Q: How does a binder cover exposed phenylalanines and leucines while also satisfying the charged residues around them? That is the problem posed by this largely helical site on a retrotransposon gag domain-containing protein from Austropuccinia psidii MF-1.

The target is: MGQALLREVPKLKEWPHFSGEGEYDHVEFIRGIEMIKEDFELLDRLVTARFKTLFTRSAHRWYIKLIQGHGHQSWTWWKTQIINKRANDACRFKVEKAFESAKFSADKDKSLPLFFQQKDRLTALYPDISEFMIHSRILRQFGCDLEHAVKSRTT

The starting 90-residue minibinder is: MSRLDQMSLEEIREDIEKAAEVFRISLERARREYEEALREAERTGDEGDREVAEAYRRQAERAEALLELFLEVFGKRFGEIVERREREAR

The two are predicted to dock like this:
């Protein structure tokens, strides 16, 4: 039985918080929530009612967007969403890094495939992006990467 | 890479031309801004206005150099792809 059944539910500031920005943030959050839920025998609704305050920074924005399309959801449903968010964020970060680290050159054989690779990356990052904005962003990168070649063509 | 192998020649050409058009729009805007700044500097005779006009002139020159470089890198390469695909179709 233990002493856990005699304890008061922790104050909100003592609950774990989820920012969505730490490498293991979701693991620590899920573990902390499950410990409190089990120790105090809390119904899912009592746990999820606290989420608006517990989700911070980028996770707060994600939470707000998510609840607009859904009513009450179980803790199991929320755990799945948190795990999926982390997987989606890691995939997105990898694509963002690939886009930013790529460099255009005057080598036609490398730059043409890169141009279309960059289009695909931006489409994956921003599904609603316009083709004009895709081209604008890529061409800005092109100009920056080939700055010395641009300068040599000016007076 | 496999994206280029899956695109029709028409799709590749269209995308290159659409991207070139973004540069052309930027160049036209930069030239207009220079012309406006130059007219203002000539009207006022102010050294500060002349410096602003010179800054816009350099922007227009850079925009033109970017367009020329883009067409050299991507336009020439597109022509090579067309020739290769026509040879392979024989």
């Amino acid at each position: 039985m233990g002493q856990a059944l005699l304890r008061e539910v922790p104050k909100l500031k003592e609950w774990p918080h989820f920012s969505g920005e730490g490498e293991y943030d979701h693991v620590e959050f899920i573990r902390g929530i499950e410990m409190i839920k089990e120790d105090f025998e809390l119904l899912d609704r009592l746990v999820t009612a606290r989420f608006k305050t517990l989700f911070t920074r980028s996770a707060h924005r994600w939470y707000i967007k998510l609840i607009q399309g859904h009513g009450h959801q179980s803790w199991t449903w929320w755990k799945t969403q948190i795990i999926n968010k982390r997987a989606n964020d890691a995939c997105r970060f990898k694509v963002e890094k690939a886009f930013e680290s790529a460099k255009f050159s005057a080598d036609k054989d490398k730059s043409l495939p890169l141009f279309f690779q960059q289009k695909d990356r931006l489409t994956a990052l921003y599904p609603d992006i316009s083709e004009f904005m895709i081209h604008s962003r890529i061409l800005r990168q092109f100009g920056c990467d080939l700055e010395h070649a641009v300068k040599s063509r000016t007076t | 890479m496999s994206r280029l192998d899956q695109m029709s020649l028409e799709e590749i050409r269209e995308d290159i031309e659409k991207a070139a058009e973004v540069f052309r729009i930027s160049l036209e805007r930069a030239r207009r801004e220079y012309e406006e700044a130059l007219r203002e500097a000539e009207r006022t005779g102010d050294e500060g206005d002349r410096e602003v006009a010179e800054a816009y002139r350099r922007q227009a020159e850079r925009a033109e150099a970017l367009l020329e470089l883009f067409l050299e890198v991507f336009g020439k390469r597109f022509g090579e792809i067309v020739e290769r695909r026509e040879r392979e179709a024989r």

A: It uses two helices and an N-terminal loop, combining nonpolar packing with salt bridges. All structures and outcomes here come from computational prediction, not measurement. Each mutant of the binder is compared with the parent sequence, the best design up to that point.

Q: What does Leu69 to His do?

A: Predicted binding is far weaker. Leu69, in the second helix, lies against the target's Phe142, Leu146 and Arg153. The mutant has no reliable pose, but a polar imidazole probably suits this greasy patch poorly.

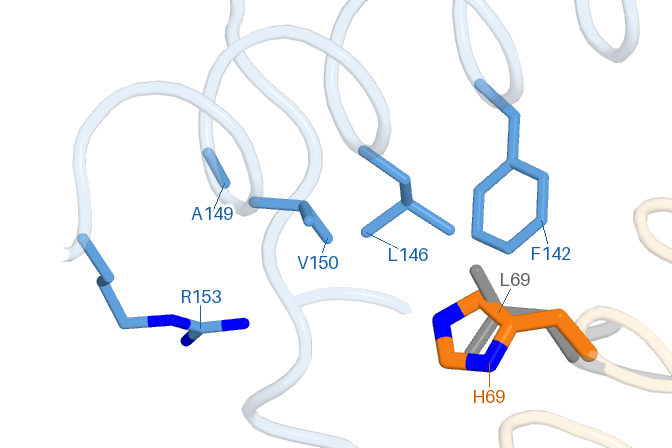
Leu69 to His near target Phe142, Leu146 and Arg153, with the old side chain gray, the new one orange and target residues blue. Each close-up shows one of several predicted models, with close polar atoms joined by dashes; the discussion ignores those that don't recur across predictions.

Q: And Leu4 to Trp?

A: It is expected to reduce affinity greatly. Leu4, in the loop, rests on target Leu112, Pro113 and Phe116. The indole may be too bulky there, though its placement is uncertain.

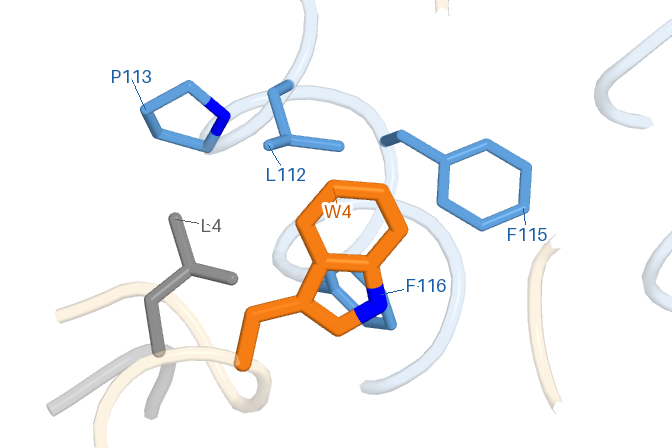
Leu4 to Trp, overlaid on the parent pose, near target Leu112, Pro113 and Phe116.

Q: What about Arg3 to Phe, Arg62 to Tyr and Ile81 to Val?

A: Predicted binding is sharply reduced. Arg3 and Arg62 form salt bridges with target Asp120 and Glu147, respectively, while Ile81 only grazes target Leu112. Aromatic residues cannot keep those bridges, but no dependable complex emerges to show which replacement matters.

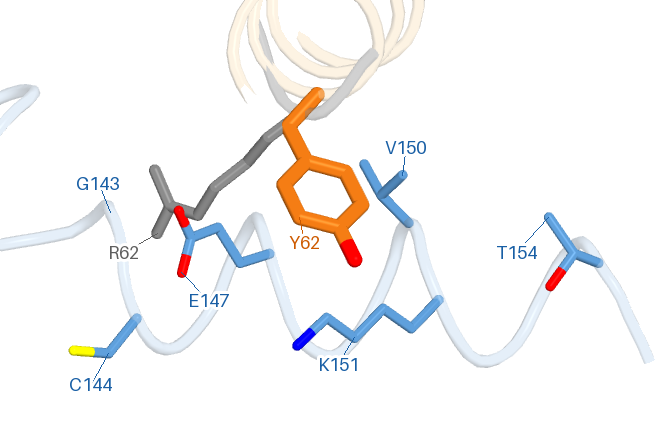
Arg62 to Tyr near target Glu147 and Val150.

Q: How about Leu4 to Tyr, Ala19 to Thr and Val22 to His?

A: Together they make predicted binding much weaker. In the first helix, Ala19 meets target Phe115 and His135, and Val22 meets target Phe132 and Leu139. All three replacements add size and polarity at nonpolar contacts, a plausible cause, although the new contacts are unresolved.

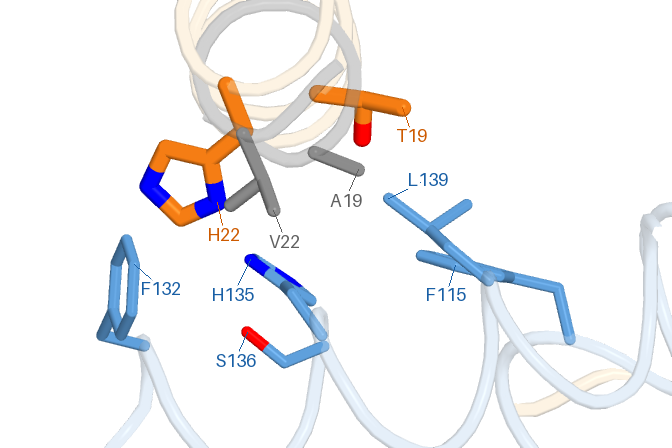
Val22 to His and Ala19 to Thr, overlaid on the parent pose, near target Phe115, Phe132 and Leu139.

Q: What follows from Glu72 to Asn, Phe74 to Trp and Arg77 to Lys?

A: A large reduction in affinity is expected. Glu72 pairs with target Arg153 and Arg77 with target Asp109, while Phe74 nestles among target Phe104, Ser111, Leu112, Phe115 and Phe142. Lost charge or crowding could contribute, but the mutant cannot be placed reliably.

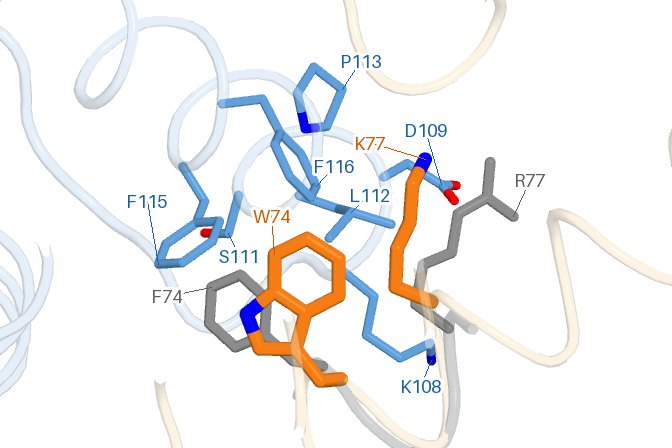
Phe74 to Trp and Arg77 to Lys, overlaid on the parent pose, near target Asp109, Leu112 and Phe115.

Q: And Ile25 to Asn?

A: Predicted binding is essentially unchanged, so the parent sequence stays. Ile25 only brushes target Phe132, and Asn makes no lasting contact, suggesting a peripheral position. Binder Phe23 also loses contact with target Phe142, at no evident cost.

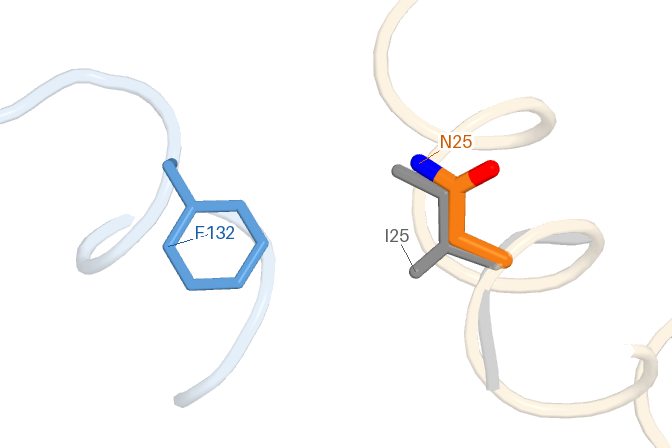
Ile25 to Asn beside target Phe132.

Q: What do Leu69 to Glu, Phe74 to Trp and Ile81 to Leu do?

A: They greatly reduce predicted binding. No trustworthy pose results, but putting a carboxylate where Leu69 meets target Phe142 and Leu146 is probably costly, since it must shed water. The other replacements may contribute too.

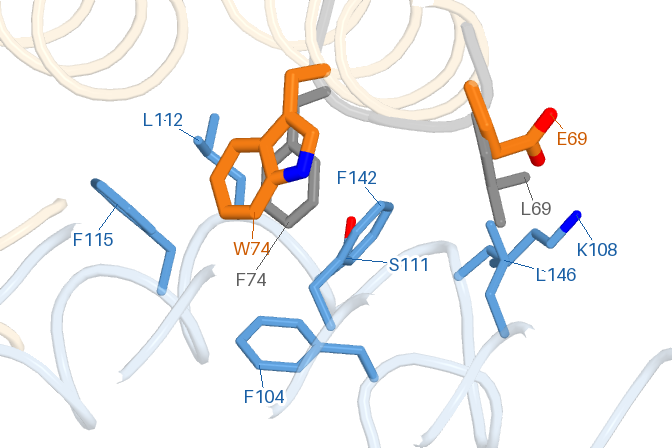
Phe74 to Trp and Leu69 to Glu near target Phe115, Phe142 and Leu146.

Q: What about Met7 to Phe?

A: Predicted binding is much weaker. Met7, in the loop, leans on target Phe116. A rigid ring may not fit where flexible methionine does, though the mutant's arrangement is uncertain.

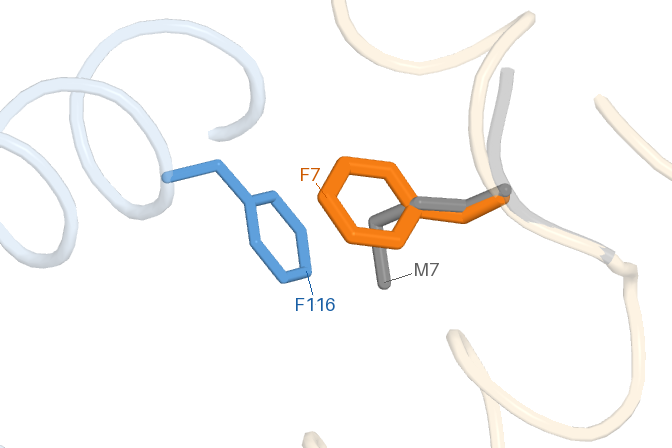
Met7 to Phe, overlaid on the parent pose, beside target Phe116.

Q: And Arg62 to Tyr with Phe74 to Tyr?

A: This pair is expected to reduce affinity. Tyr62 trades the salt bridge with target Glu147 for packing against Val150. Tyr74 hydrogen bonds to the target's Ser111 backbone but loses Phe104, and binder Val73, Lys76 and Arg77 lose their packing against target Lys108. The new contacts apparently fail to repay these losses.

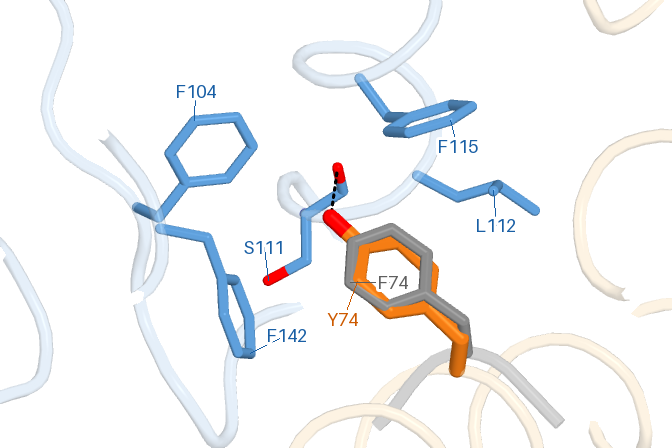
Phe74 to Tyr among target Phe104, Ser111, Phe115 and Phe142.

Q: What if Ile25 to Asn is combined with Leu69 to His?

A: Predicted binding is far weaker, with no credible pose. The single mutants point to His69, which presumably disrupts packing against target Phe142 and Leu146.

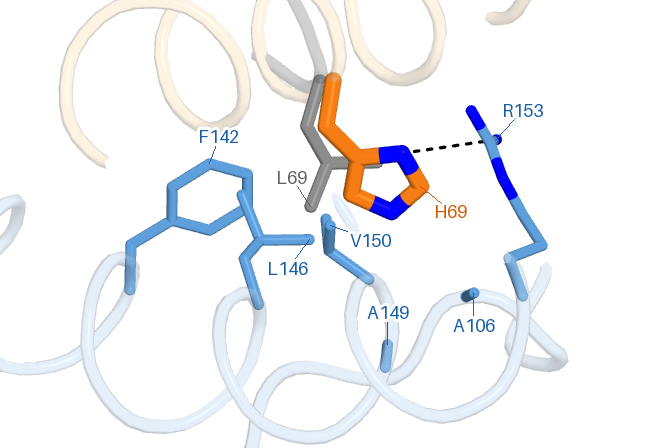
Leu69 to His near target Phe142, Leu146 and Val150.

Q: How do Asp15 to Glu and Val73 to Ile fare?

A: Predicted binding is improved, and this becomes the parent sequence. Glu15 keeps aspartate's contact with target Phe116 and its salt bridge to Lys119. Val73 touches only target Lys108, whereas the larger Ile also reaches Ala106 and Phe142. Elsewhere, binder Val22 gains target His135, and binder Glu61 loses its hydrogen bonds to target Thr155. The added nonpolar packing may explain the gain, but neither replacement is tested alone.

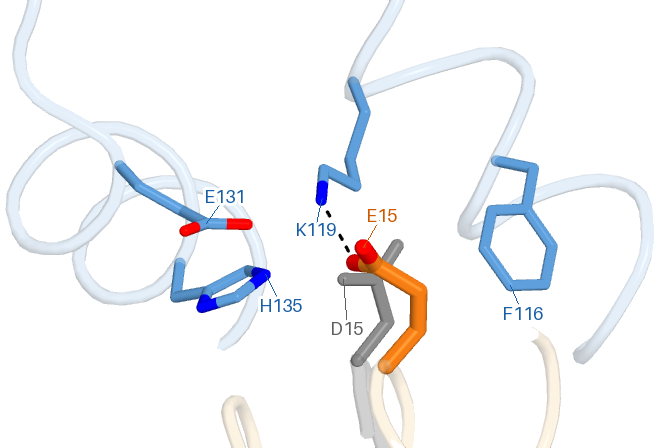
Asp15 to Glu near target Phe116, Lys119 and Glu131.

Q: What about Phe23 to Leu?

A: Predicted binding is stronger, and Leu23 is carried forward. Both side chains touch target Leu139, so that contact does not explain it. Perhaps the smaller residue lets the helices settle differently: binder Glu61 regains its hydrogen bonds to target Thr155 and binder Leu69 reaches target Ala149, although some packing against target His135 and Val150 is lost.

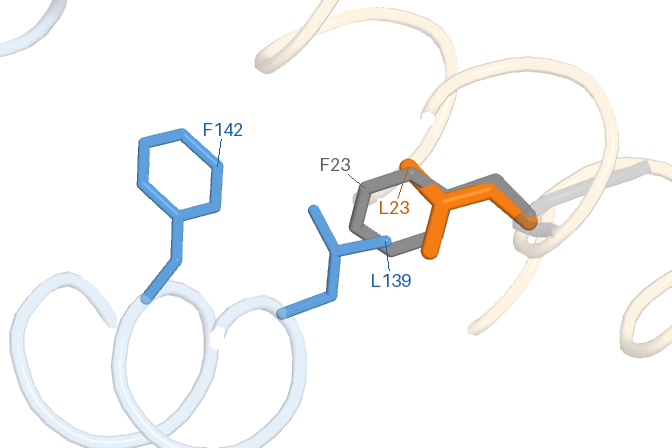
Phe23 to Leu beside target Leu139 and Phe142.

Q: And Glu15 to Arg with Ile73 to His?

A: Expected affinity falls steeply. The mutant's contacts are unresolved, but Arg15 would face target Lys119 with a like charge, and His73 would bring polarity to target Ala106 and Phe142. Either could be responsible.

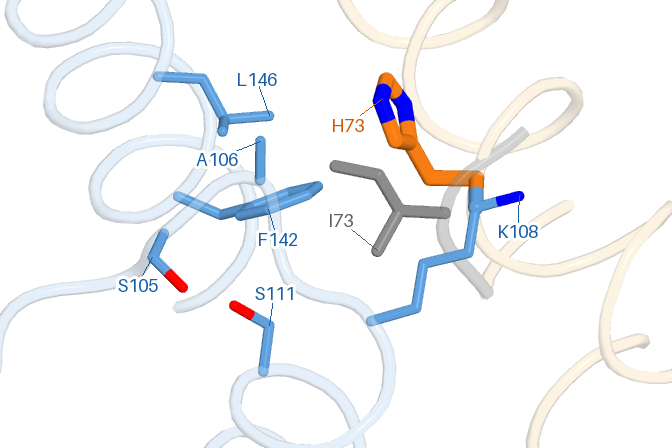
Ile73 to His near target Ala106, Lys108 and Phe142.

Q: What comes of Ala19 to Val, Glu61 to Phe and Arg62 to Leu?

A: Predicted binding is greatly reduced. Valine may crowd target Phe115 where alanine fits, and the other replacements remove the side chains that bond to target Thr155 and Glu147. With no reliable pose, these explanations remain inferences.

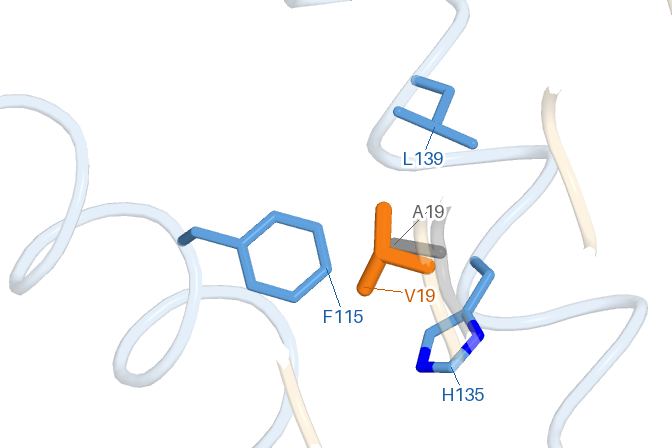
Ala19 to Val near target Phe115, His135 and Leu139.

Q: How about Ser26 to Gly, Arg77 to Glu and Glu86 to Arg?

A: They are expected to enhance affinity, and all three enter the parent sequence. Positions 26 and 86 make no persistent target contact before or after. Glu77 gives up arginine's salt bridge and sits near the like charge of target Asp109, but hydrogen bonds to the target backbone at Lys110, Ser111 and Leu112, and to the Ser111 side chain. A target helix begins there, and free backbone NH groups at a helix start suit a carboxylate. This capping plausibly outweighs the repulsion and the lost contacts with target Lys108, though Glu77 is not tested alone.

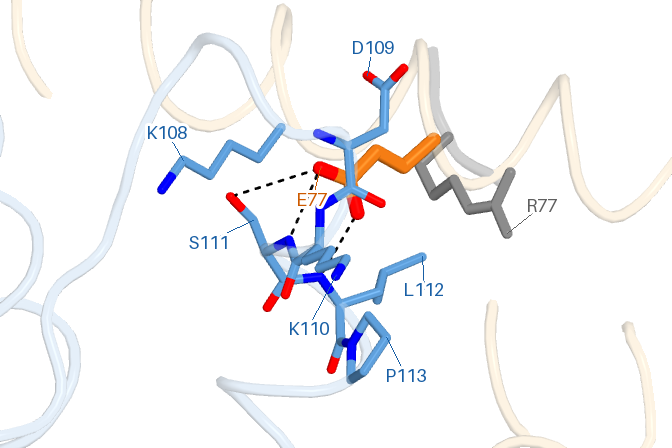
Arg77 to Glu near target Asp109, Lys110, Ser111 and Leu112.

Q: What do Arg3 to His and Lys76 to Arg do?

A: Predicted binding is about the same, and neither is kept. His3 still touches target Phe116 but loses the salt bridge to Asp120. Arg76 gains one with target Asp109, where lysine has no stable contact, and binder Met1 meets target Pro113. These changes may cancel.

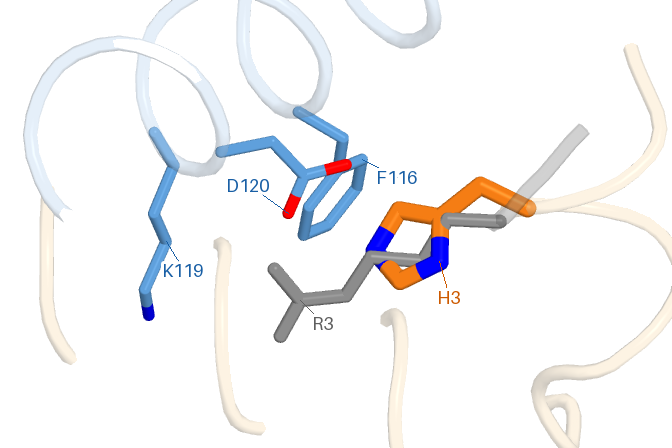
Arg3 to His near target Phe116, Lys119 and Asp120.

Q: And Glu61 to Leu with Phe74 to Trp?

A: Predicted binding is weaker. Leu61 loses the hydrogen bonds to target Thr155 and scarcely reaches Thr154, while Trp74 touches the same target residues as Phe. The lost bonds are a likely cause, though the larger ring may also cost something.

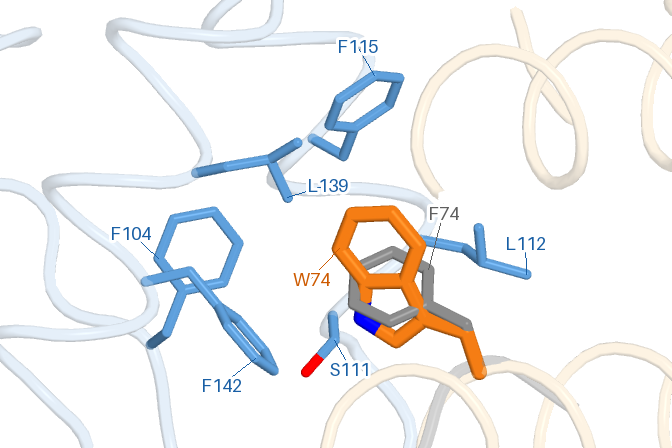
Phe74 to Trp among target Ser111, Leu112, Phe115 and Phe142.

Q: Which design is best overall?

A: The one carrying Glu15, Leu23, Gly26, Ile73, Glu77 and Arg86. Its predicted binding is far stronger than the starting design's, and its interface is modelled with confidence.

Its sequence is: MSRLDQMSLEEIREEIEKAAEVLRIGLERARREYEEALREAERTGDEGDREVAEAYRRQAERAEALLELFLEIFGKEFGEIVERRRREAR

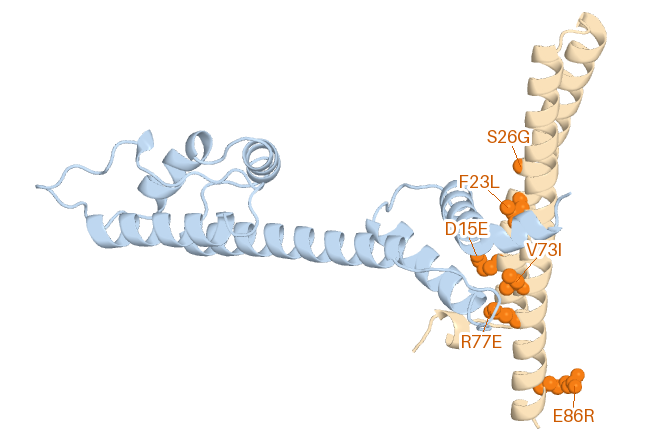
The final complex, with the target pale blue, the binder pale orange and side chains that differ from the start as orange spheres.

Q: What does this target want from a binder?

A: The predictions favor closely fitted nonpolar side chains. Binder Leu4 and Met7 cover target Phe116, while binder Ala19, Val22 and Leu23 lie along target Phe115, Phe132 and Leu139. Binder Leu69, Phe70, Ile73 and Phe74 surround target Phe142.

Around that core, the favored design places binder glutamates at 15 for target Lys119, at 61 for target Thr155, at 72 for target Arg153 and at 77 for the helix start at target Ser111. The evidence for these comes from combined replacements.

The predictions argue most directly against Trp at binder position 4, Phe at 7 and His at 69. Less directly, they disfavor larger residues at 19 and 74, a positive charge at 15, and losing the hydrogen bonds from 61.